# Fitting a nanobody to an anti-sigma factor antagonist

How does a binder cover a surface that is both oily and charged? The site on this target, an anti-sigma factor antagonist from Alphaproteobacteria, is mostly helical and mixes leucine, valine and methionine with arginine and lysine. Nonpolar groups gain from burial, while charged groups lose favorable contact with water and need compensation.

Target sequence: MNMTEEMRGEVLVLRLAEARLDASKAPALREELIRRVEAGHDRIVLDLSATEFMDSSGLGALVSGLKRMGARGTLAIAGAQGAVARLFQLTRMDRVFALHPSTDAALAQFGV

Starting nanobody sequence: EVKLVESGGGLVQPGGSLRLSCAASGSISSYVSMGWYRQTPGKQRDLVADIFLGGFTEYGDSVKGRFTISRDNTKNTVYLQMNSLKPEDTAVYYCYGFIKSRGEYWGQGTQVTVSS

The two are predicted to dock like this:
């Protein structure tokens, strides 16, 4: 999975470098998210600004990560645009995930 | 109070069909996802089927094409139609729900046994 990570205070920033997040990549994303949650990260920003396409498999992976975080954890989505942003709206996942125009905007919500 | 109640389990011959129902308290539009997991003794619960807020679904690889998840918002009920049942489908089937900021909820489980 082409992804970078950095800590910004207590927030883990994950920047996905995959143009497509579909059934071929969703299992890997699911594993990477769950691994970080199990390592104790409960405040995560996932930057999707490089992603041009996502389908329901990708959304399922994101929900899996959210489910693993439990009631107190936060998975924020940054930089979703075009078809990806439209997918969140059409599936009502914009009611589930906090969507931000950029990683910096998401970090401001965490006070970082 | 969140409550999930399963029904519809039982004994069926290979190739047969069963329909599981899960009645949920409150509006099922409050659930990010609802669905079914199954467990055999000594193993972890495996995803069978999941239906999400926007209506999209996921299935475990071993049940794709044979099982169908659906929901009826007017009855606050999620269904699992299980066709072409095989002995390896024998398990306890748990209804599952996830509500954002509240977490995961599980039913008590219903036994499905596929045997000749």
């Amino acid at each position: 999975m082409n992804m970078t990570e950095e800590m910004r205070g207590e927030v883990l920033v994950l920047r996905l470098a995959e143009a497509r997040l579909d059934a071929s990549k969703a299992p890997a994303l699911r594993e990477e998210l769950i691994r970080r949650v199990e390592a104790g990260h409960d405040r995560i920003v996932l930057d999707l600004s490089a992603t041009e396409f996502m389908d329901s498999s990708g959304l399922g992976a994101l929900v899996s990560g959210l489910k693993r975080m439990g009631a107190r954890g936060t998975l924020a989505i940054a930089g979703a645009q075009g078809a990806v942003a439209r997918l969140f709206q059409l599936t009502r996942m914009d009611r589930v995930f906090a969507l931000h125009p950029s990683t910096d905007a998401a970090l401001a919500q965490f006070g970082v | 109070e969140v409550k999930l109640v399963e029904s519809g389990g039982g004994l069926v011959q290979p190739g047969g069909s069963l329909r599981l129902s899960c009645a949920a308290s409150g509006s099922i539009s409050s659930y990010v996802s609802m669905g079914w997991y199954r467990q055999t003794p000594g193993k972890q619960r495996d995803l069978v089927a999941d239906i999400f807020l926007g209506g999209f679904t996921e299935y475990g690889d071993s049940v794709k094409g044979r099982f169908t998840i659906s929901r009826d918002n007017t009855k606050n009920t999620v269904y699992l139609q299980m066709n072409s049942l095989k002995p390896e489908d024998t398990a306890v089937y748990y209804c599952y729900g996830f509500i954002k900021s509240r977490g995961e909820y599980w039913g008590q489980g219903t036994q499905v046994t596929v045997s000749s």

All structures and binding outcomes here are computed predictions, not measurements. Numbering runs sequentially along each chain, without an antibody numbering scheme.

At the start, the binder's CDR2 loop lies against target S56, L59, V63 and T91 through M93, and its E58 forms a salt bridge with target R30. CDR1 and CDR3 meet target K67 and V96. Every substitution is in the binder, and each mutant is built on and compared with the current lead, initially the starting design.

## 1. L53W

Binder L53, in CDR2, rests against target R92 and M93. The prediction for L53W is that binding goes down sharply.

Tryptophan touches target R92 and R95 but leaves M93, and binder F56 loses M93 too. The bulky ring probably fits poorly here and disturbs its neighbor.

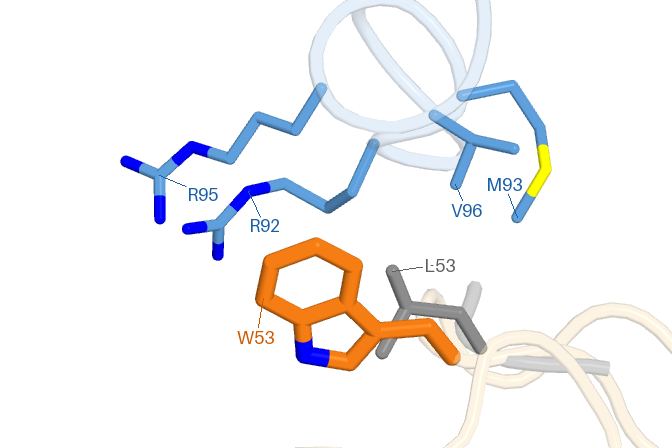
L53W near target R92, M93, R95 and V96, with the old side chain gray, the new one orange and target residues blue, as in all close-ups. Dashes in these pictures mark polar contacts in a single prediction; the text follows the consensus of the predictions, so the two can differ.

## 2. S101G

Binder S101, in CDR3, only grazes target A71. In the S101G variant, the binder's predicted hold is about the same.

Glycine grazes A71 too, suggesting that the serine hydroxyl contributes little. The starting design remains the current lead.

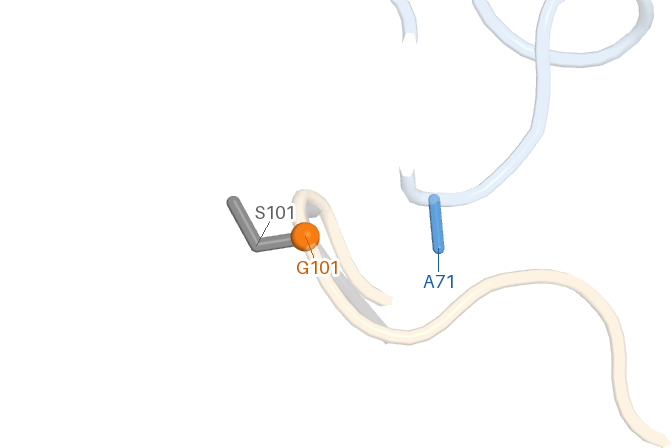
S101G beside target A71.

## 3. F56Y

Binder F56, in CDR2, nestles among target S56, L59, T91 and M93. The F56Y variant is predicted to bind far less avidly than the current lead.

No reliable bound arrangement emerges, so its contacts are unknown. Tyrosine adds only a hydroxyl, which may lack room or a hydrogen-bonding partner in this largely nonpolar spot.

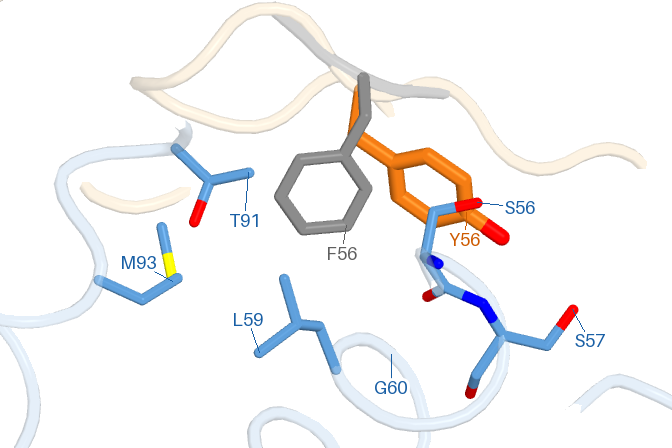
F56Y laid onto the earlier design's pose, with target S56, L59, T91 and M93.

## 4. G54L+Y96R+S101H+R102S

Binder G54 makes a backbone-to-backbone hydrogen bond with target T91. In CDR3, binder Y96 leans on target K67, while S101 and R102 skim target A71. Our model estimates that the combination greatly diminishes binding.

The mutant cannot be placed with confidence. Leucine might crowd the CDR2 backbone, and arginine might repel K67, but their effects cannot be separated.

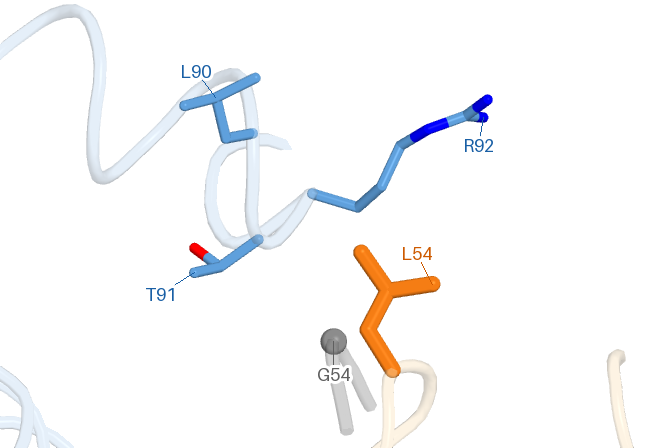
G54L near target L90, T91 and R92.

## 5. G54I

Here binder G54, the backbone partner of target T91, changes alone. If G54I is applied, binding is expected to fall steeply.

Again the model finds no trustworthy placement. Glycine permits close approach and backbone angles that branched isoleucine resists, and the hydrogen bond may depend on either.

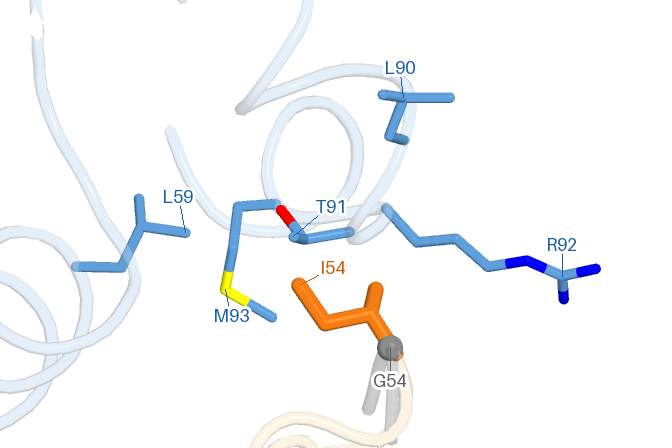
G54I laid onto the earlier design's pose, near target L90, T91, R92 and M93.

## 6. S33D

Binder S33, in CDR1, hydrogen-bonds to target K67. For S33D, predicted binding goes up.

Aspartate turns that link into a salt bridge. Binder V32 also gains contact with target V63, and binder F52 with target G60. Pairing the lysine with an opposite charge plausibly helps the surrounding surfaces settle together. S33D becomes the current lead.

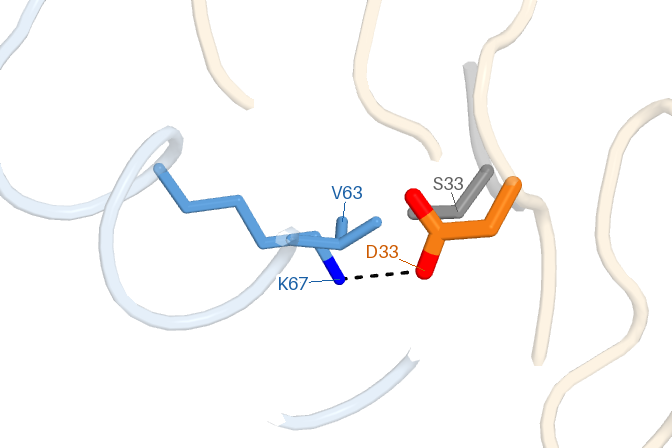
S33D with target V63 and K67.

## 7. F56V

In the current lead, binder F56 still contacts target S56, L59, T91 and M93. In the F56V variant, the modelled hold is much weaker.

Valine keeps target S56 and T91 but misses L59 and M93. Binder V32 picks up M93, and the backbone of binder T57 hydrogen-bonds to target S56, yet these gains apparently cannot replace the ring's nonpolar burial.

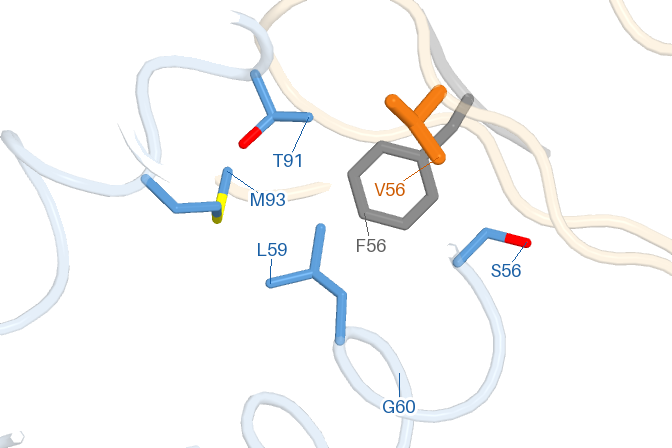
F56V among target S56, L59, T91 and M93.

## 8. D33E+Y96E+S101G+E104V

Binder D33 forms a salt bridge with target K67, Y96 lies along that lysine and hydrogen-bonds to it, and E104 just brushes it. Binder S101 grazes target A71. This variant is predicted to bind more avidly than the current lead.

Binder E33 and E96 both form salt bridges with K67, V104 presses against it, and G101 still grazes A71. Elsewhere in the binder, framework Y37 gains a hydrogen bond to K67 and F98 reaches target V63, while D50 loses its K67 salt bridge.

Lysine has a charged tip on a hydrocarbon stem, and this arrangement seems to suit both parts. No single substitution can take the credit, and all four carry forward into the new current lead.

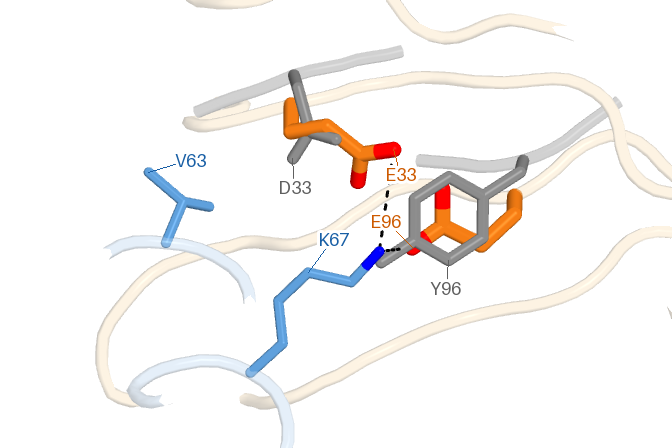
D33E and Y96E with target V63 and K67.

## 9. F56V

This substitution returns on the new background, where binder F56 retains target S56, L59, T91 and M93. Our model estimates that it diminishes binding severely.

Valine again reaches only target S56 and T91, and binder V32 loses target V63. The reworked surroundings of K67 apparently cannot make up for the missing ring.

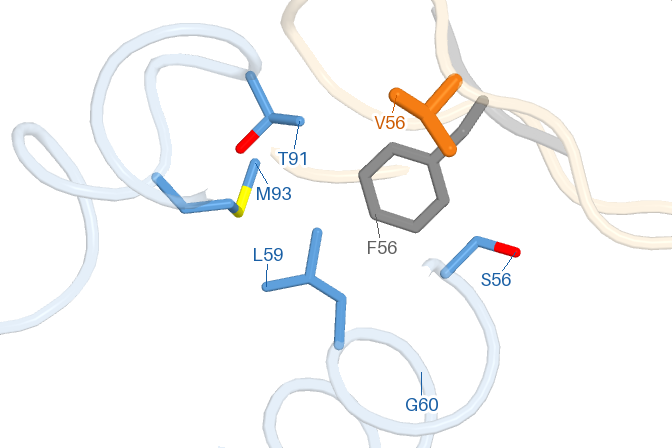
F56V in the updated binder, with target S56, L59, T91 and M93.

## 10. L53S+F56M+E96Y+G101S

Binder L53 and F56 flank target M93, binder E96 pairs with target K67, and binder G101 skims target A71. With these substitutions applied, binding is expected to drop a long way.

The model yields no dependable complex. The mutant alters two nonpolar CDR2 residues and removes an acid facing K67, so several causes are plausible, and methionine at binder position 56 cannot be judged separately.

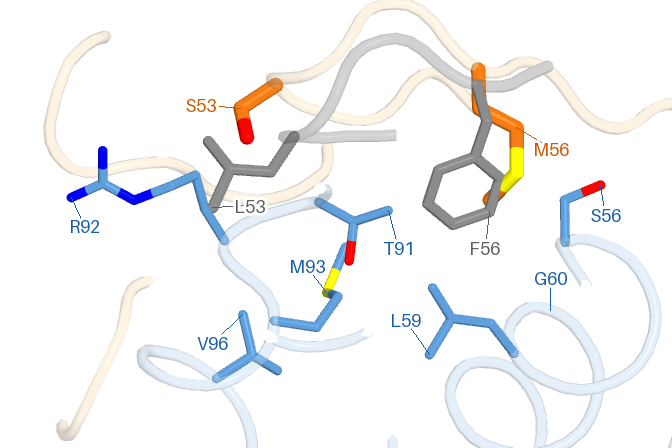
F56M and L53S near target S56, L59, T91, R92 and M93.

## 11. F98W

Binder F98, in CDR3, sits against target V63, L66 and K67. Predicted binding for F98W goes down heavily.

Tryptophan keeps those partners and adds target V96, but binder V32 loses target V63 and binder F56 loses target M93. The larger ring may prop the surfaces apart, so a local gain costs contact elsewhere.

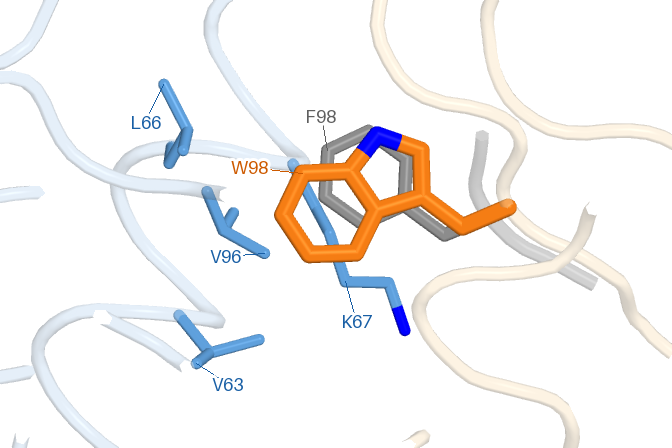
F98W with target V63, L66, K67 and V96.

## 12. E33Y

Binder E33 forms a salt bridge with target K67. In the E33Y variant, the computed hold is far weaker.

Tyrosine lies against K67 without pairing its charge, and the binder shifts. Its D50 regains the K67 salt bridge, F52 meets target M93 and L53 meets target R95. However, binder V32 leaves target V63, F52 leaves target G60, and the backbone bond from binder G54 to target T91 breaks. Lost charge and added bulk probably both contribute.

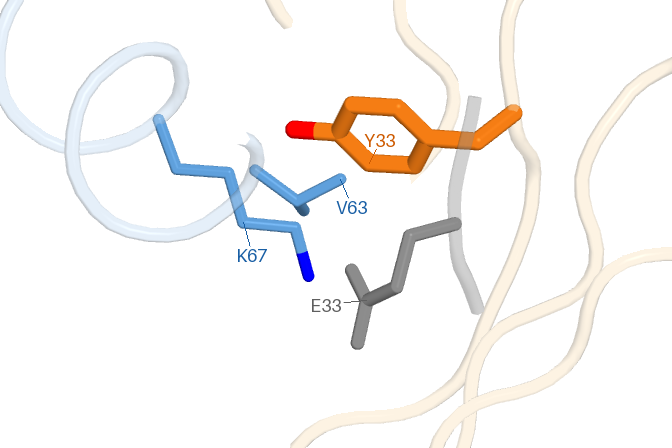
E33Y with target V63 and K67.

## 13. E96R+K100Q+R102E+G103S

Binder E96 pairs with target K67, and binder K100 rests on target V96 while hydrogen-bonding to its backbone. Binder R102 brushes target A71, and G103 has no lasting contact. This variant is predicted to bind much less avidly than the current lead.

Its placement is too uncertain to read contacts from. Reversing the charge beside K67 is a natural suspect, though the other substitutions may matter too.

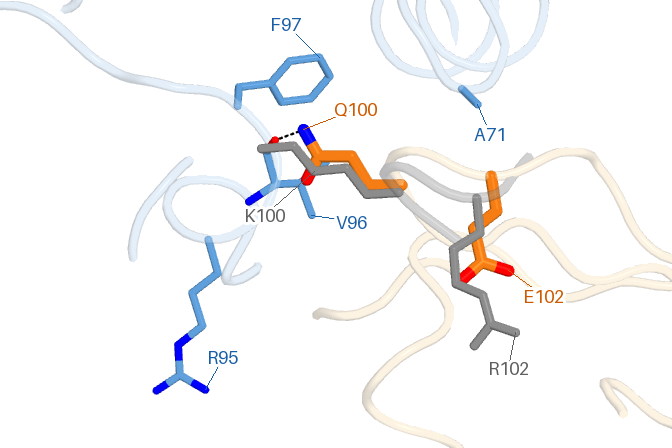
K100Q and R102E near target A71, R95, V96 and F97.

## 14. L53Y+G54P+G103Q+V104E

Binder L53 touches target R92 and M93, and binder G54 bonds to the backbone of target T91. Binder G103 has no steady partner, and V104 leans on target K67. Our model estimates that the set greatly diminishes binding.

Binder Y53 contacts T91 and R92, hydrogen-bonding to the latter, but loses M93. P54, which has no backbone amide hydrogen, merely skims target L90 and T91. Q103 stays free, while E104 keeps contact with K67 and adds a salt bridge. The CDR2 losses probably outweigh the new polar links.

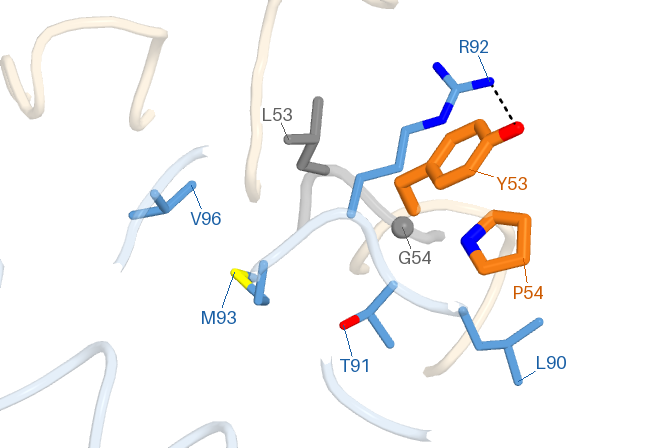
L53Y and G54P near target L90, T91, R92 and M93.

## 15. L53D

Binder L53 lies against target R92 and M93. If L53D is applied, binding is predicted to fall sharply.

Aspartate makes only glancing contact with target R92 and R95, and forms no salt bridge. Nearby positive charge does not guarantee a useful pairing: leucine probably serves here by covering methionine and the arginine's hydrocarbon stem.

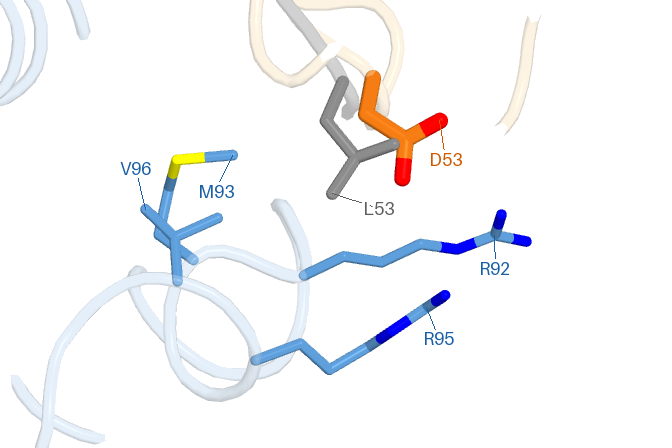
L53D near target R92, M93, R95 and V96.

## 16. F52W+G54R+E96D+R102W

Binder F52 covers target G60 and V63, and G54 bonds to the backbone of target T91. Binder E96 pairs with target K67, and R102 grazes target A71. For this set, predicted binding goes down steeply.

Binder W52 leaves V63 and spreads across target S56, L59, G60, T91 and M93, while binder F56 loses S56 and L59. Binder R54 touches T91 and target R92 but lacks the backbone bond and brings like charges close. D96 keeps the salt bridge, W102 still grazes A71, and binder V32 trades V63 for M93. Competition between the rings and repulsion from R92 are both plausible causes.

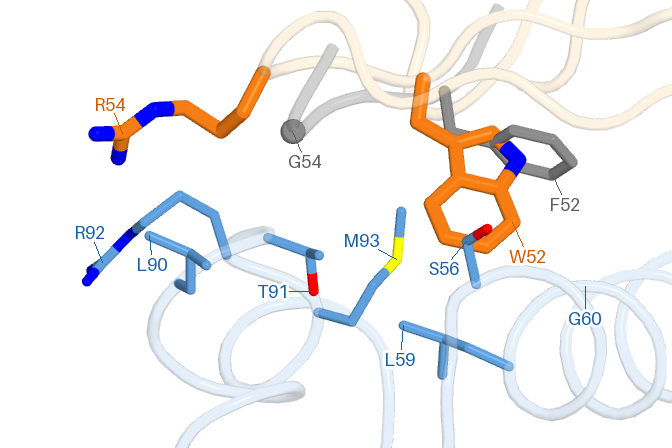
F52W and G54R with target S56, L59, G60, T91, R92 and M93.

## 17. V32W+E33D+F52I+G103E

Binder V32 contacts target V63 and V96, E33 pairs with target K67, F52 covers target G60 and V63, and G103 has no stable partner. In this variant, the predicted hold is far weaker.

No convincing bound structure results. Aspartate at binder position 33 served an earlier lead, so suspicion falls more on the reshaped side chains around target V63, though nothing isolates them.

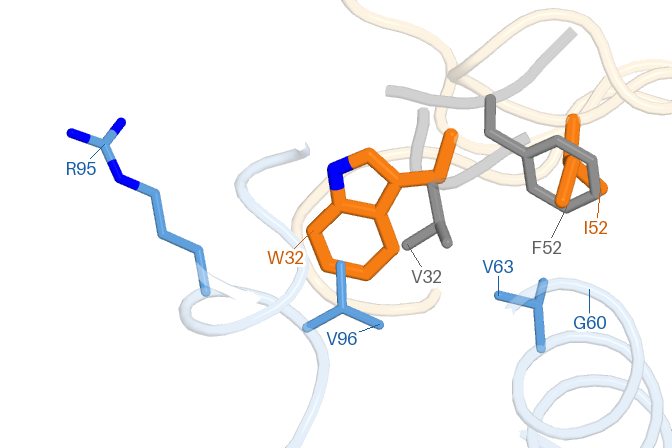
V32W and F52I near target G60, V63, R95 and V96.

## 18. E33T

Binder E33, charge-paired with target K67, now changes alone to a small neutral residue. The E33T variant is predicted to bind far less avidly than the current lead.

Threonine touches and hydrogen-bonds to K67, and binder D50 recovers its salt bridge. Yet binder V32 loses target V63, and binder F56 loses target M93. Together with serine and tyrosine, this suggests that the negative charge itself matters at this position.

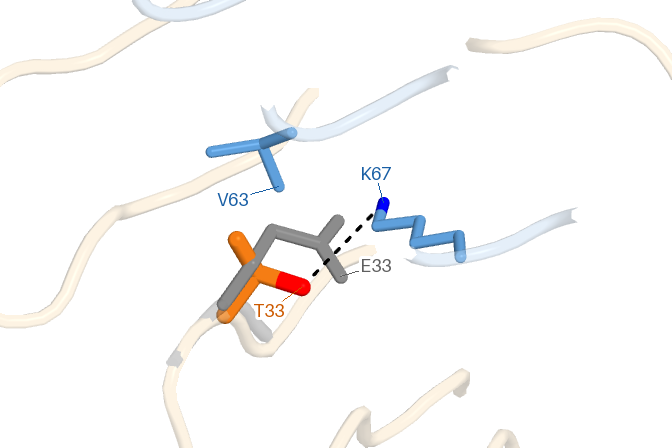
E33T with target V63 and K67.

## 19. L53Q

Binder L53 sits against target R92 and M93. Our model estimates that L53Q diminishes binding, though less drastically than L53W or L53D did.

Glutamine only brushes target T91, R92, M93 and V96. It is close to leucine in size, but its polar amide probably makes a poorer cover for this patch.

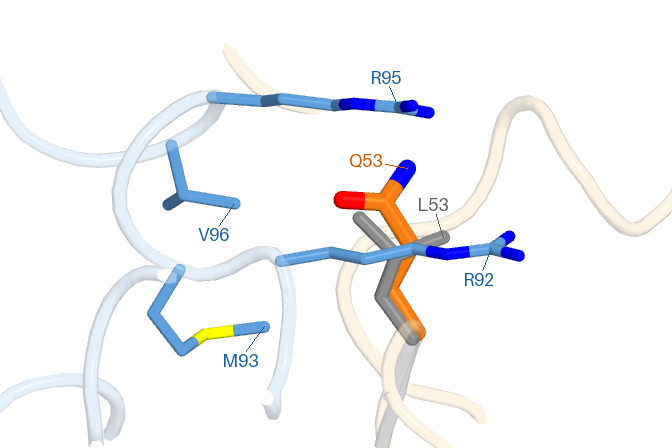
L53Q near target R92, M93, R95 and V96.

## What this target wants from a binder

The best design is mutant 8, which differs from the start by S33E+Y96E+S101G+E104V and is predicted to bind far better, with a confidently modelled interface.

Final sequence: EVKLVESGGGLVQPGGSLRLSCAASGSISSYVEMGWYRQTPGKQRDLVADIFLGGFTEYGDSVKGRFTISRDNTKNTVYLQMNSLKPEDTAVYYCEGFIKGRGVYWGQGTQVTVSS

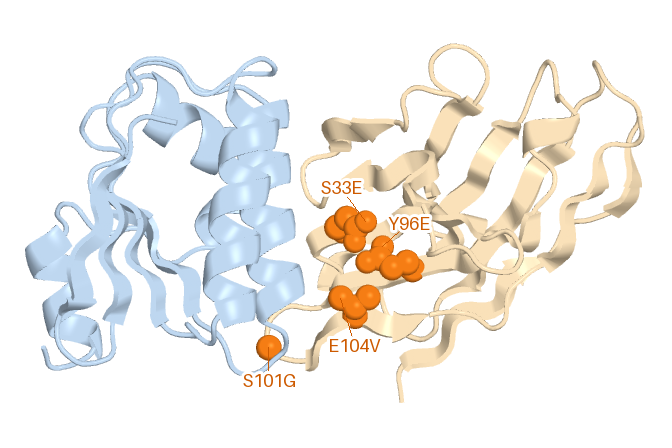
The whole final complex, with the target pale blue, the binder pale orange and side chains that differ from the start as orange spheres.

The predictions favor surrounding target K67 with complementary chemistry. An acid at binder position 33 has the most direct support. Binder E96 at the lysine's charged tip and V104 alongside it belong to the best combination, though neither was tested alone, and Y37 adds a hydrogen bond.

On the nonpolar surface, the predictions favor exact fit: binder F56 against target L59 and M93, L53 against R92 and M93, and F98 against V63, L66 and K67. Glycine is favored at binder position 54, where the backbone meets target T91. Binder V32, F52, E58 and K100 complete the interface, but their individual importance is untested. Binder position 101 accepts serine or glycine.

The predictions disfavor neutral residues at binder position 33, polar or bulky ones at 53, a bulky side chain at 54, tyrosine or valine at 56, and tryptophan at 98. A new contact is a poor bargain here when it comes at the cost of those with target V63, M93 or the T91 backbone.